The target is a hydrolase from Thermus, or possibly a single domain of that enzyme.

Its sequence is: MVYLLDLSGVYCEPVEPRLLRLLAEESGEPVFYLSEAFYALLPRLKAEGAQALEALFPGASRLYPKAFRPRGLAFPEPFHLVSDLPPPEGVLAYHAPDKLEALALALEALGLAPGEAVYWDDNPLWVERARGLGVRAELFLP

The site is a mostly helical surface where aromatic and aliphatic side chains lie among charged ones. Set against it is a helical minibinder of 63 residues.

The starting binder is: MAMTIKEKYERYYKPYGGLWYESYRNGDIDPEAYEFLRSLSNEQLKEFIEFIKEDYEERRRRR

Computed backbone of the complex, before any changes:
Amino acid sequence: MVYLLDLSGVYCEPVEPRLLRLLAEESGEPVFYLSEAFYALLPRLKAEGAQALEALFPGASRLYPKAFRPRGLAFPEPFHLVSDLPPPEGVLAYHAPDKLEALALALEALGLAPGEAVYWDDNPLWVERARGLGVRAELFLP
Amino acid sequence: MAMTIKEKYERYYKPYGGLWYESYRNGDIDPEAYEFLRSLSNEQLKEFIEFIKEDYEERRRRR
């Protein structure tokens, strides 16, 4: 059985809130304001990568890799990572800005039919959407 | 005539009232708004973010 794991929230702790906290600490801006600006750039971050963060302040892109903290859990093998966020250097993941597109890329690259993999995501919405593609999607409860 | 970044901000972002991300997560974003945000250059994005800052300050004062 092959496992596909969401990078953010399954393999790693949730990346977006950790990244936002790092950005707020570095900039000294109020978290509420910074969160609005961060979420407005999110489509570009997902499509083009950490350099999009430079719109917030100079050097912001350097914080991106620090947002990816592995949970350190043992996962069933073999497993592969799927992410709608571009993986940082040293992290191998199937990536597309759309989560379902990333999942489809993984299945295609691995030569798997949707029912031949188990997909874990900590967001119930993505579990439901992945099931709509015929994937064995399960809610990950850390 | 091409729309200015301010005009695009007012058309595609401001109507969400600070709830853009929640609307995005729920699949309620106008596809044109999503594509607009994705297509901004770095310079345009910097200018766009200044309007977010101004809007945030204005909303805070109204309360």
């Amino acid at each position: 059985m092959v496992y596909l794991l969401d990078l953010s929230g399954v393999y790693c702790e949730p990346v977006e809130p950790r990244l936002l906290r790092l950005l707020a600490e570095e900039s000294g801006e109020p978290v509420f304001y910074l969160s609005e600006a961060f979420y407005a750039l999110l489509p570009r971050l997902k499509a083009e990568g950490a350099q999009a963060l430079e719109a917030l302040f100079p050097g912001a892109s350097r914080l991106y890799p620090k947002a990816f903290r592995p949970r350190g859990l043992a996962f069933p093998e073999p497993f592969h990572l799927v992410s709608d966020l571009p993986p940082p250097e040293g992290v191998l993941a199937y990536h597309a800005p759309d989560k379902l597109e990333a999942l489809a890329l993984a299945l295609e690259a691995l030569g798997l039919a949707p029912g031949e993999a188990v997909y874990w995501d900590d967001n119930p919405l993505w579990v439901e959407r992945a099931r709509g593609l015929g994937v064995r999607a399960e809610l990950f409860l850390p | 005539m091409a729309m200015t970044i301010k005009e695009k901000y007012e058309r595609y972002y401001k109507p969400y009232g600070g709830l853009w991300y929640e609307s995005y997560r729920n699949g309620d974003i106008d596809p044109e708004a999503y594509e607009f945000l994705r297509s901004l250059s770095n310079e345009q994005l910097k200018e766009f973010i200044e309007f977010i800052k101004e809007d945030y300050e204005e909303r805070r004062r109204r309360r």

Every structure and every effect on binding described here comes from calculation, and none from experiment. Each mutant is made from the best design so far, which I call the parent. At first that is the starting binder, which cannot be placed on the target with any confidence.

The computed result for L45E, in the binder's fourth helix, is weaker binding to the target. The replacement trades a hydrophobic side chain for a carboxylate, but neither design has a reliable position on the target, so there are no contacts from which to explain the loss. Leu45 stays.

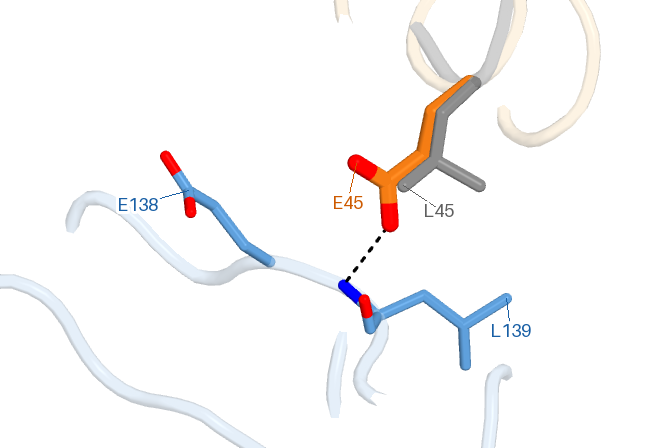
L45E near target Glu138 and Leu139, with the old binder laid onto the new pose, the old side chain in gray, the new one in orange and target residues in blue. Throughout, dashed lines are the polar contacts of just the one model drawn; some don't hold up in repeat predictions, and the text doesn't count them.

Versus the parent, the R38A/K53R mutant is probably the stronger binder. It also has an interface we can read. Ala38, in the binder's third helix, rests against target Pro43, while Arg53, in the fourth, forms a salt bridge with target Glu29 and lies against target Tyr33. A methyl group suits the nonpolar ring of a proline, and a flat guanidinium can engage a carboxylate and an aromatic ring together. Either could account for the gain, and both are carried forward in the new parent.

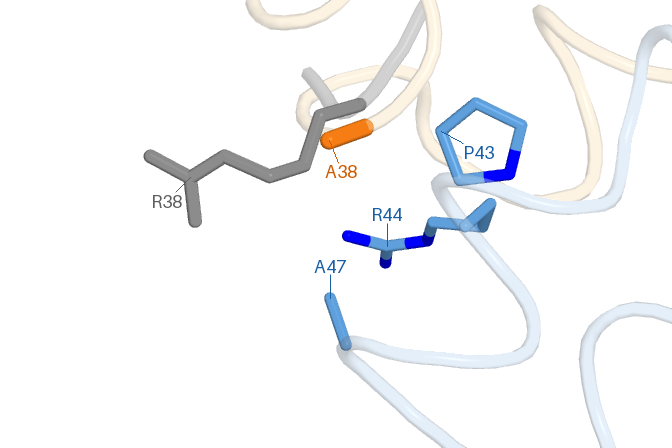
R38A beside target Pro43, Arg44 and Ala47.

Where A38E/L40M is made, the binder's predicted affinity slips. In the parent, Ala38 touches target Pro43, and Leu40, in the loop after the third helix, makes a backbone hydrogen bond to target Arg44. The mutant no longer settles convincingly on the site. A glutamate may be a poor neighbour for the proline ring, but this pair alone cannot tell us which replacement is responsible.

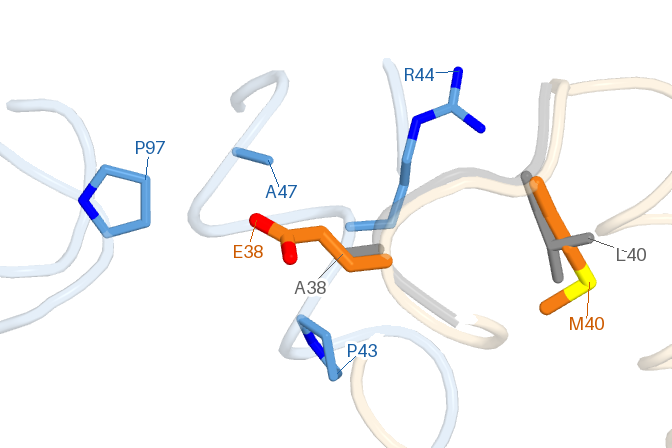
A38E/L40M with target Pro43, Arg44, Ala47 and Pro97.

Once A38G/R53E is introduced, the design is expected to become a much weaker binder. Its placement is uncertain, so we have to argue from the parent. Glycine removes the methyl group that met target Pro43 and tends to loosen a helix. Glutamate at binder position 53 puts a negative charge where arginine paired with target Glu29, plausibly turning attraction into repulsion.

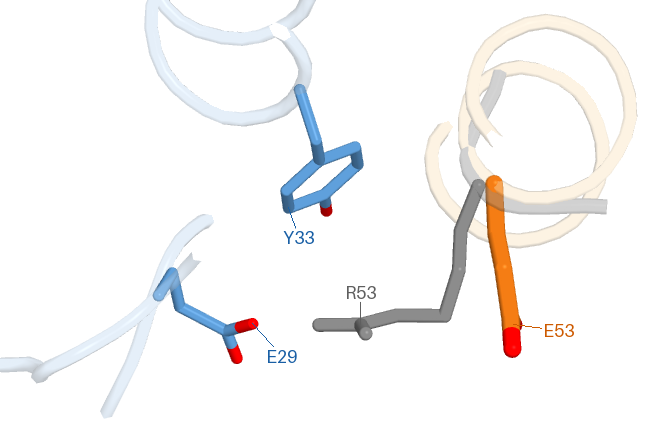
R53E near target Glu29 and Tyr33, with the mutant laid onto the parent's pose.

Against the target, the A38D/I52H form is predicted to perform far worse than the parent. Ile52, in the binder's fourth helix, had been nestled against target Tyr33 and Glu36, and Ala38 against target Pro43. Both nonpolar side chains are now polar, and no dependable binding mode remains. Poorer packing is a reasonable explanation, and aspartate is also a weak helix former, though the effects cannot be separated.

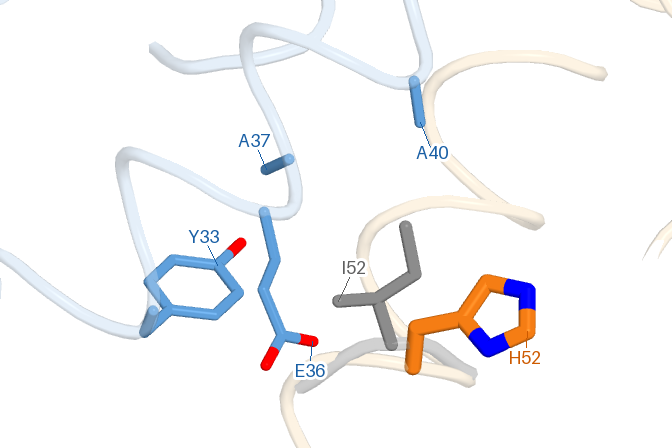
I52H among target Tyr33, Glu36, Ala37 and Ala40, with the mutant laid onto the parent's pose.

For R53L, the calculation gives much weaker binding to the target. Leucine could in principle still lean on target Tyr33, but it has no charge to offer target Glu29, and the binder loses its defined position. Because this replacement comes alone, it shows that the arginine itself matters to the modelled complex, most likely through its salt bridge.

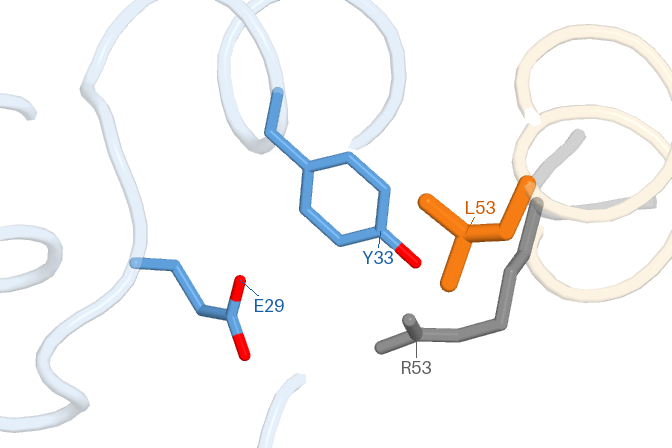
R53L with target Glu29 and Tyr33.

Compared with the parent, the N42D/I52V mutant is probably the weaker binder by a wide margin. Asn42, near the start of the binder's fourth helix, had hydrogen-bonded to the backbone of target Gln51. Aspartate has nearly the same shape, but its charged side chain cannot donate a hydrogen bond. Valine, meanwhile, has one carbon fewer than isoleucine with which to reach target Tyr33 and Glu36. Either change could be why the complex is no longer well defined.

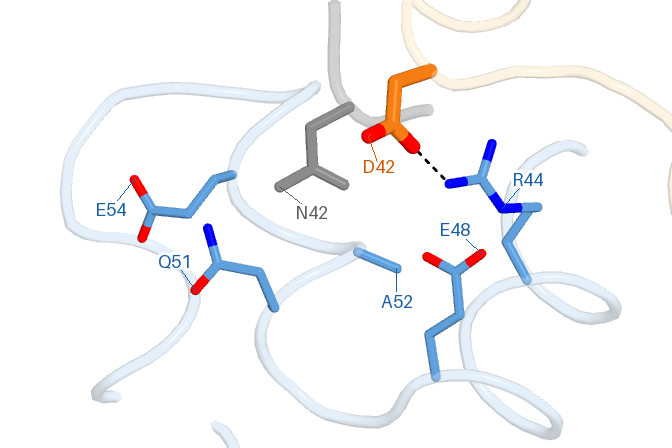
N42D with target Arg44, Glu48, Gln51, Ala52 and Glu54.

Where L40M is made on its own, the modelled affinity falls steeply. The binder's placement becomes unreliable too, and the contacts do not explain why: its Leu40 reaches target Arg44 through a backbone hydrogen bond, which methionine should be equally able to make. The loss is larger than with A38E/L40M, so that earlier result is no evidence against glutamate at position 38.

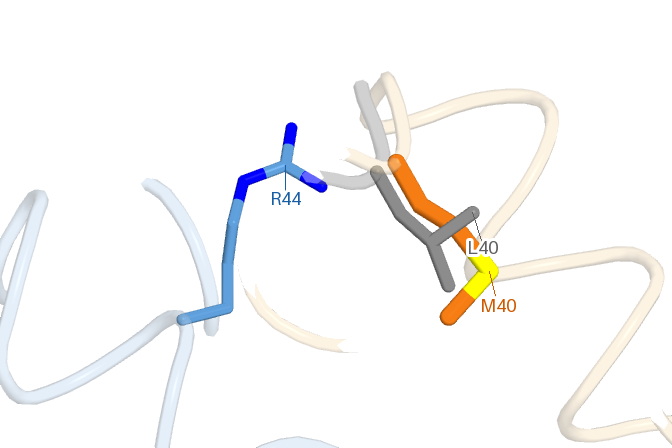
L40M next to target Arg44.

With Y56H introduced, the design becomes a weaker binder in the calculation. Tyr56 sits late in the binder's fourth helix, where it covers target Pro30, Phe32 and Tyr33. Histidine is smaller and more polar, and presumably matches this cluster of rings less well, although the mutant's structure is too uncertain to show that directly.

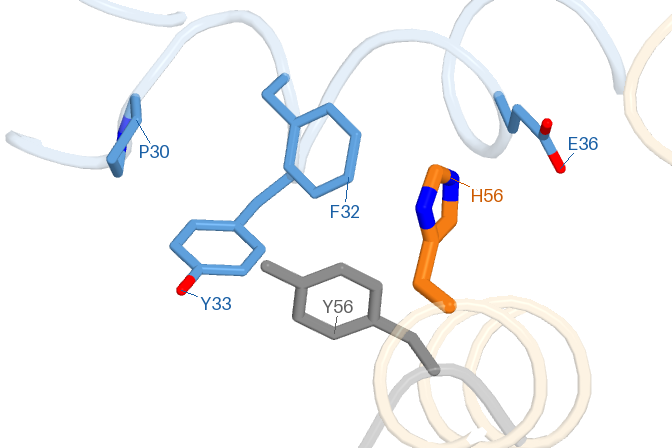
Y56H with target Pro30, Phe32, Tyr33 and Glu36.

The N42I form is expected to perform worse against the target than the parent. An isoleucine side chain cannot keep the hydrogen bond to the backbone of target Gln51, and the mutant finds no clear seat. Isoleucine and the earlier aspartate both lack asparagine's amide, which suggests that this binder position favours a hydrogen bond donor.

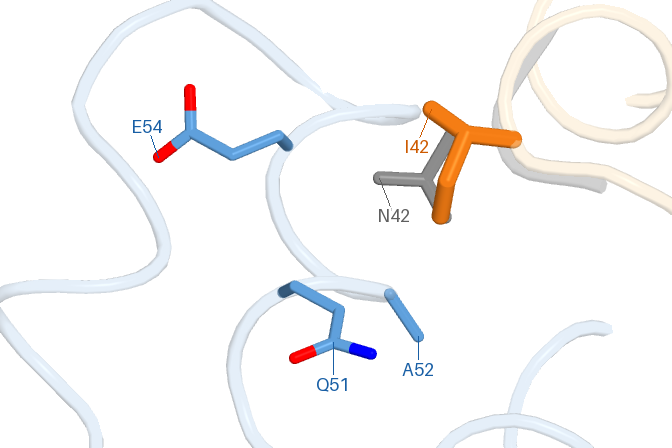
N42I near target Gln51, Ala52 and Glu54, with the mutant laid onto the parent's pose.

The computed outcome for S39Y/R53L is much weaker binding. Ser39, at the end of the binder's third helix, only grazed target Arg44, whereas Arg53 held the salt bridge to target Glu29. The mutant gives no trustworthy complex. Since R53L alone already causes a large loss, we learn little about the tyrosine.

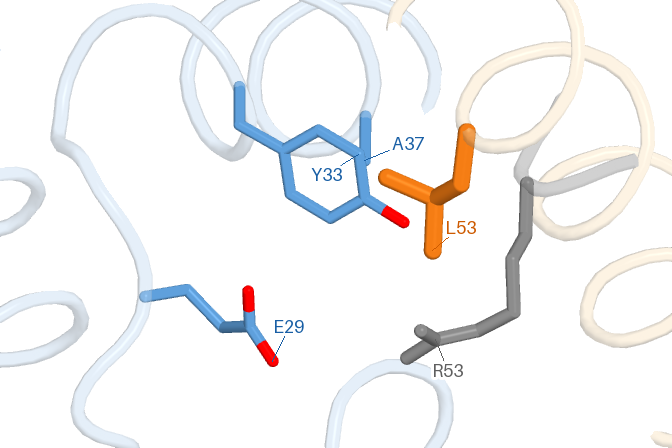
R53L with target Glu29, Tyr33 and Ala37.

Next to the parent, the Y13H mutant is probably the weaker binder. Tyr13 reaches from the binder's first helix to touch target Ala40, and with histidine there the docking becomes doubtful. The shorter, more polar side chain may be unable to cover that small hydrophobic spot.

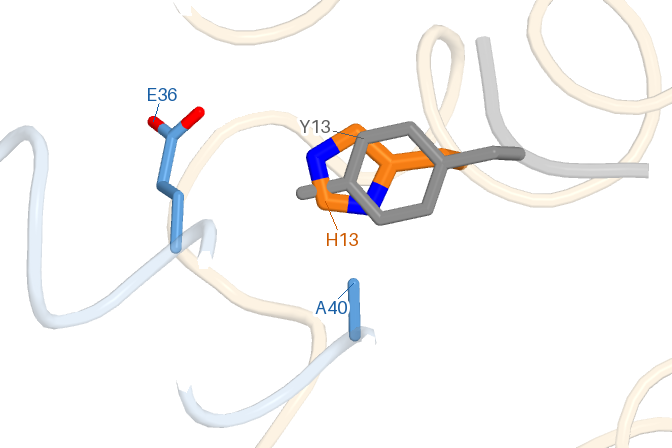
Y13H with target Glu36 and Ala40.

Where R53Q is made, predicted affinity declines. Glutamine can form hydrogen bonds but cannot reproduce the salt bridge with target Glu29, and the binder's position is again unresolved. The penalty is milder than with leucine, which fits the idea that polarity is of some use at binder position 53 and a positive charge is better.

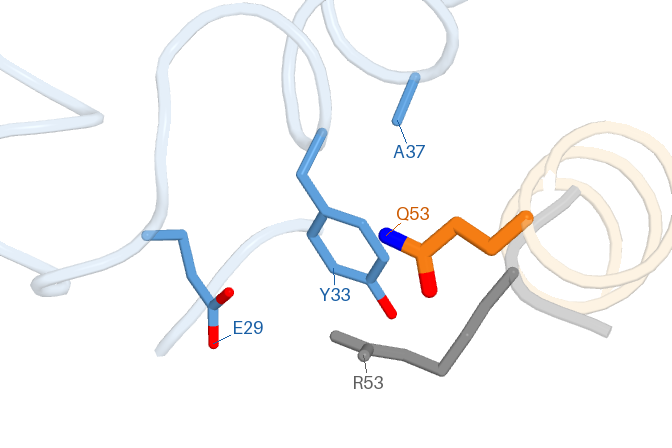
R53Q with target Glu29, Tyr33 and Ala37.

Once Y24L is introduced, the design is modelled as a weaker binder. Tyr24, in the binder's second helix, had made a hydrogen bond to target Lys46. Leucine has neither the hydroxyl nor the reach of the ring, and the mutant cannot be placed reliably. Loss of that bond is the likely cause, though the ring may matter too. The parent is still the R38A/K53R design.

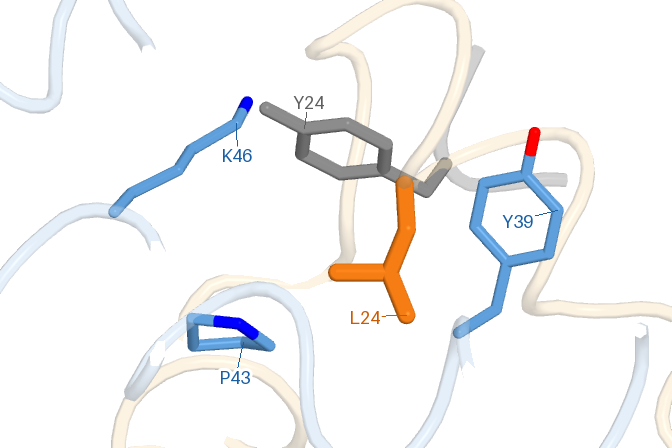
Y24L with target Tyr39, Pro43 and Lys46.

Against the target, the L45S form is predicted to perform far better than the parent. The binder's Leu45 had been wedged against target Leu41, Arg44 and Ala55, and serine gives up that packing for a hydrogen bond to Arg44. Further along the helix, binder Phe48 now meets target Ala40 and binder Ile49 meets target Leu41, while binder Tyr56 loses touch with target Phe32.

My reading is that the smaller side chain lets the fourth helix settle into a better fit while giving the target's arginine a polar partner. Glutamate did not help at this position, but it is larger and charged, and it was tried before the binder had a defined placement. Ser45 joins the parent.

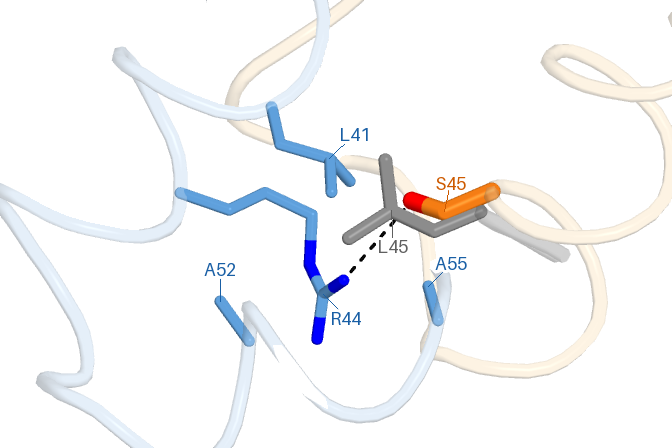
L45S with target Leu41, Arg44, Ala52 and Ala55.

For L40M on this new parent, the calculation gives essentially unaltered binding. Met40 keeps the backbone hydrogen bond to target Arg44, and binder Tyr56 regains its contact with target Phe32. The same replacement was very costly before, so its effect depends on the background, and perhaps the interface with Ser45 is secure enough to absorb it. With no clear gain, Leu40 is retained.

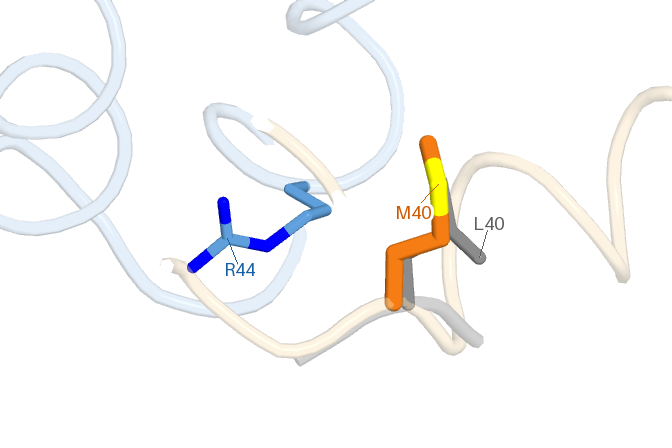
L40M beside target Arg44.

Versus the parent, the Y21A mutant is probably a far stronger binder. Tyr21, in the binder's second helix, had leaned on target Tyr39. Alanine still touches that ring, and now also lies against target Glu36 and makes a backbone hydrogen bond to it. It seems that the bulky tyrosine was holding the helix off the surface, and that trimming it lets the main chain approach the glutamate. This mutant becomes the parent.

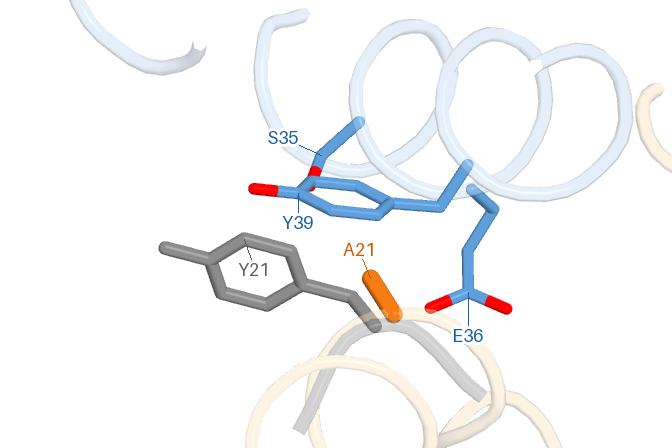
Y21A with target Ser35, Glu36 and Tyr39.

Where Y13W/R53M is made, the computed affinity drops sharply. In this parent Tyr13 hydrogen-bonds to target Glu36, whereas tryptophan merely rests against target Glu36 and Ala40. Methionine at binder position 53 keeps the contact with target Tyr33 but loses the salt bridge to Glu29. Packing also suffers elsewhere, with binder Ala21, Leu37 and Ile49 losing it against target Glu36, Ala40 and Tyr33, respectively. Both replacements sacrifice a polar interaction, and although the earlier Arg53 mutants make methionine a suspect, tryptophan may share the blame.

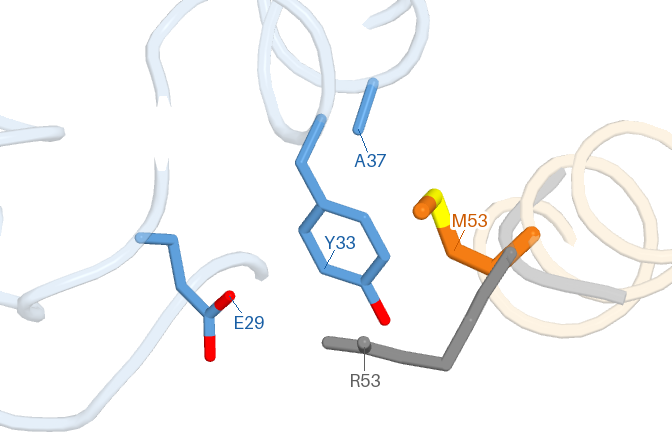
R53M with target Glu29, Tyr33 and Ala37.

Once L19N/N26Q is introduced, the design is predicted to bind neither more tightly nor more weakly. Binder position 19, in the loop before the second helix, only brushes target Glu36, and position 26, within that helix, is just within reach of target Leu125. That holds before and after the replacements, so both positions appear peripheral, and the parent is kept.

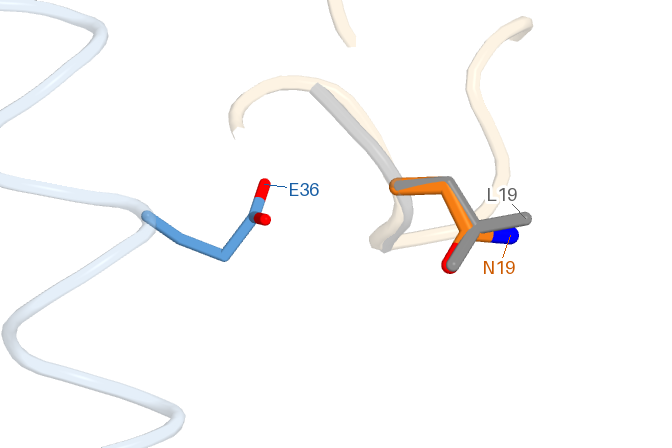
L19N near target Glu36.

The best design overall is therefore Y21A/R38A/L45S/K53R, which is predicted to bind far better than the starting binder and has a confidently modelled interface.

Its sequence is: MAMTIKEKYERYYKPYGGLWAESYRNGDIDPEAYEFLASLSNEQSKEFIEFIREDYEERRRRR

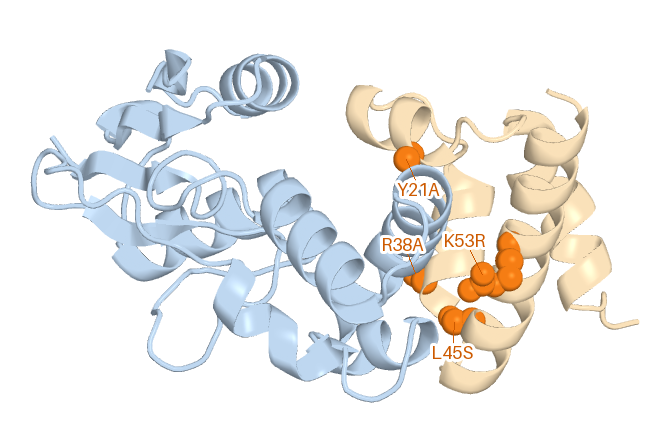
The whole final complex, with the target in pale blue, the binder in pale orange and the side chains that differ from the start as orange spheres.

For this target, the predictions favour a binder whose fourth helix is nonpolar in the middle of its contact face and has polar anchors on either side. On one side, Asn42 and a small Ser45 hydrogen-bond to target Arg44, as does the backbone at Leu40; Asn42 has moved there from its earlier partner, target Gln51. In the middle, Phe48, Ile49 and Ile52 cover the surface around target Tyr33, Ala37, Ala40, Leu41 and Ala55. On the other side, position 53 wants arginine for target Glu29 and Tyr33, and position 56 a large aromatic ring for target Pro30, Phe32 and Tyr33.

On the binder's other helices, the predictions favour tyrosines at 13 and 24, which hydrogen-bond to target Glu36 and Lys46, respectively. They also favour alanine at 21, whose backbone joins that of Trp20 in engaging target Glu36 while both side chains touch target Tyr39. Binder Tyr34, Leu37 and Ala38 gather around target Pro43, though none was tested alone.

The changes to avoid are removing the positive charge at binder position 53, giving up the amide at 42, and shrinking the tyrosines at 13, 24 or 56. Ile52 is probably best left alone as well, on the weaker evidence of paired replacements, and methionine at 40 is at best neutral. Bulk is not to be kept for its own sake: at positions 21 and 45, the largest predicted gains come from small side chains that make room for a hydrogen bond.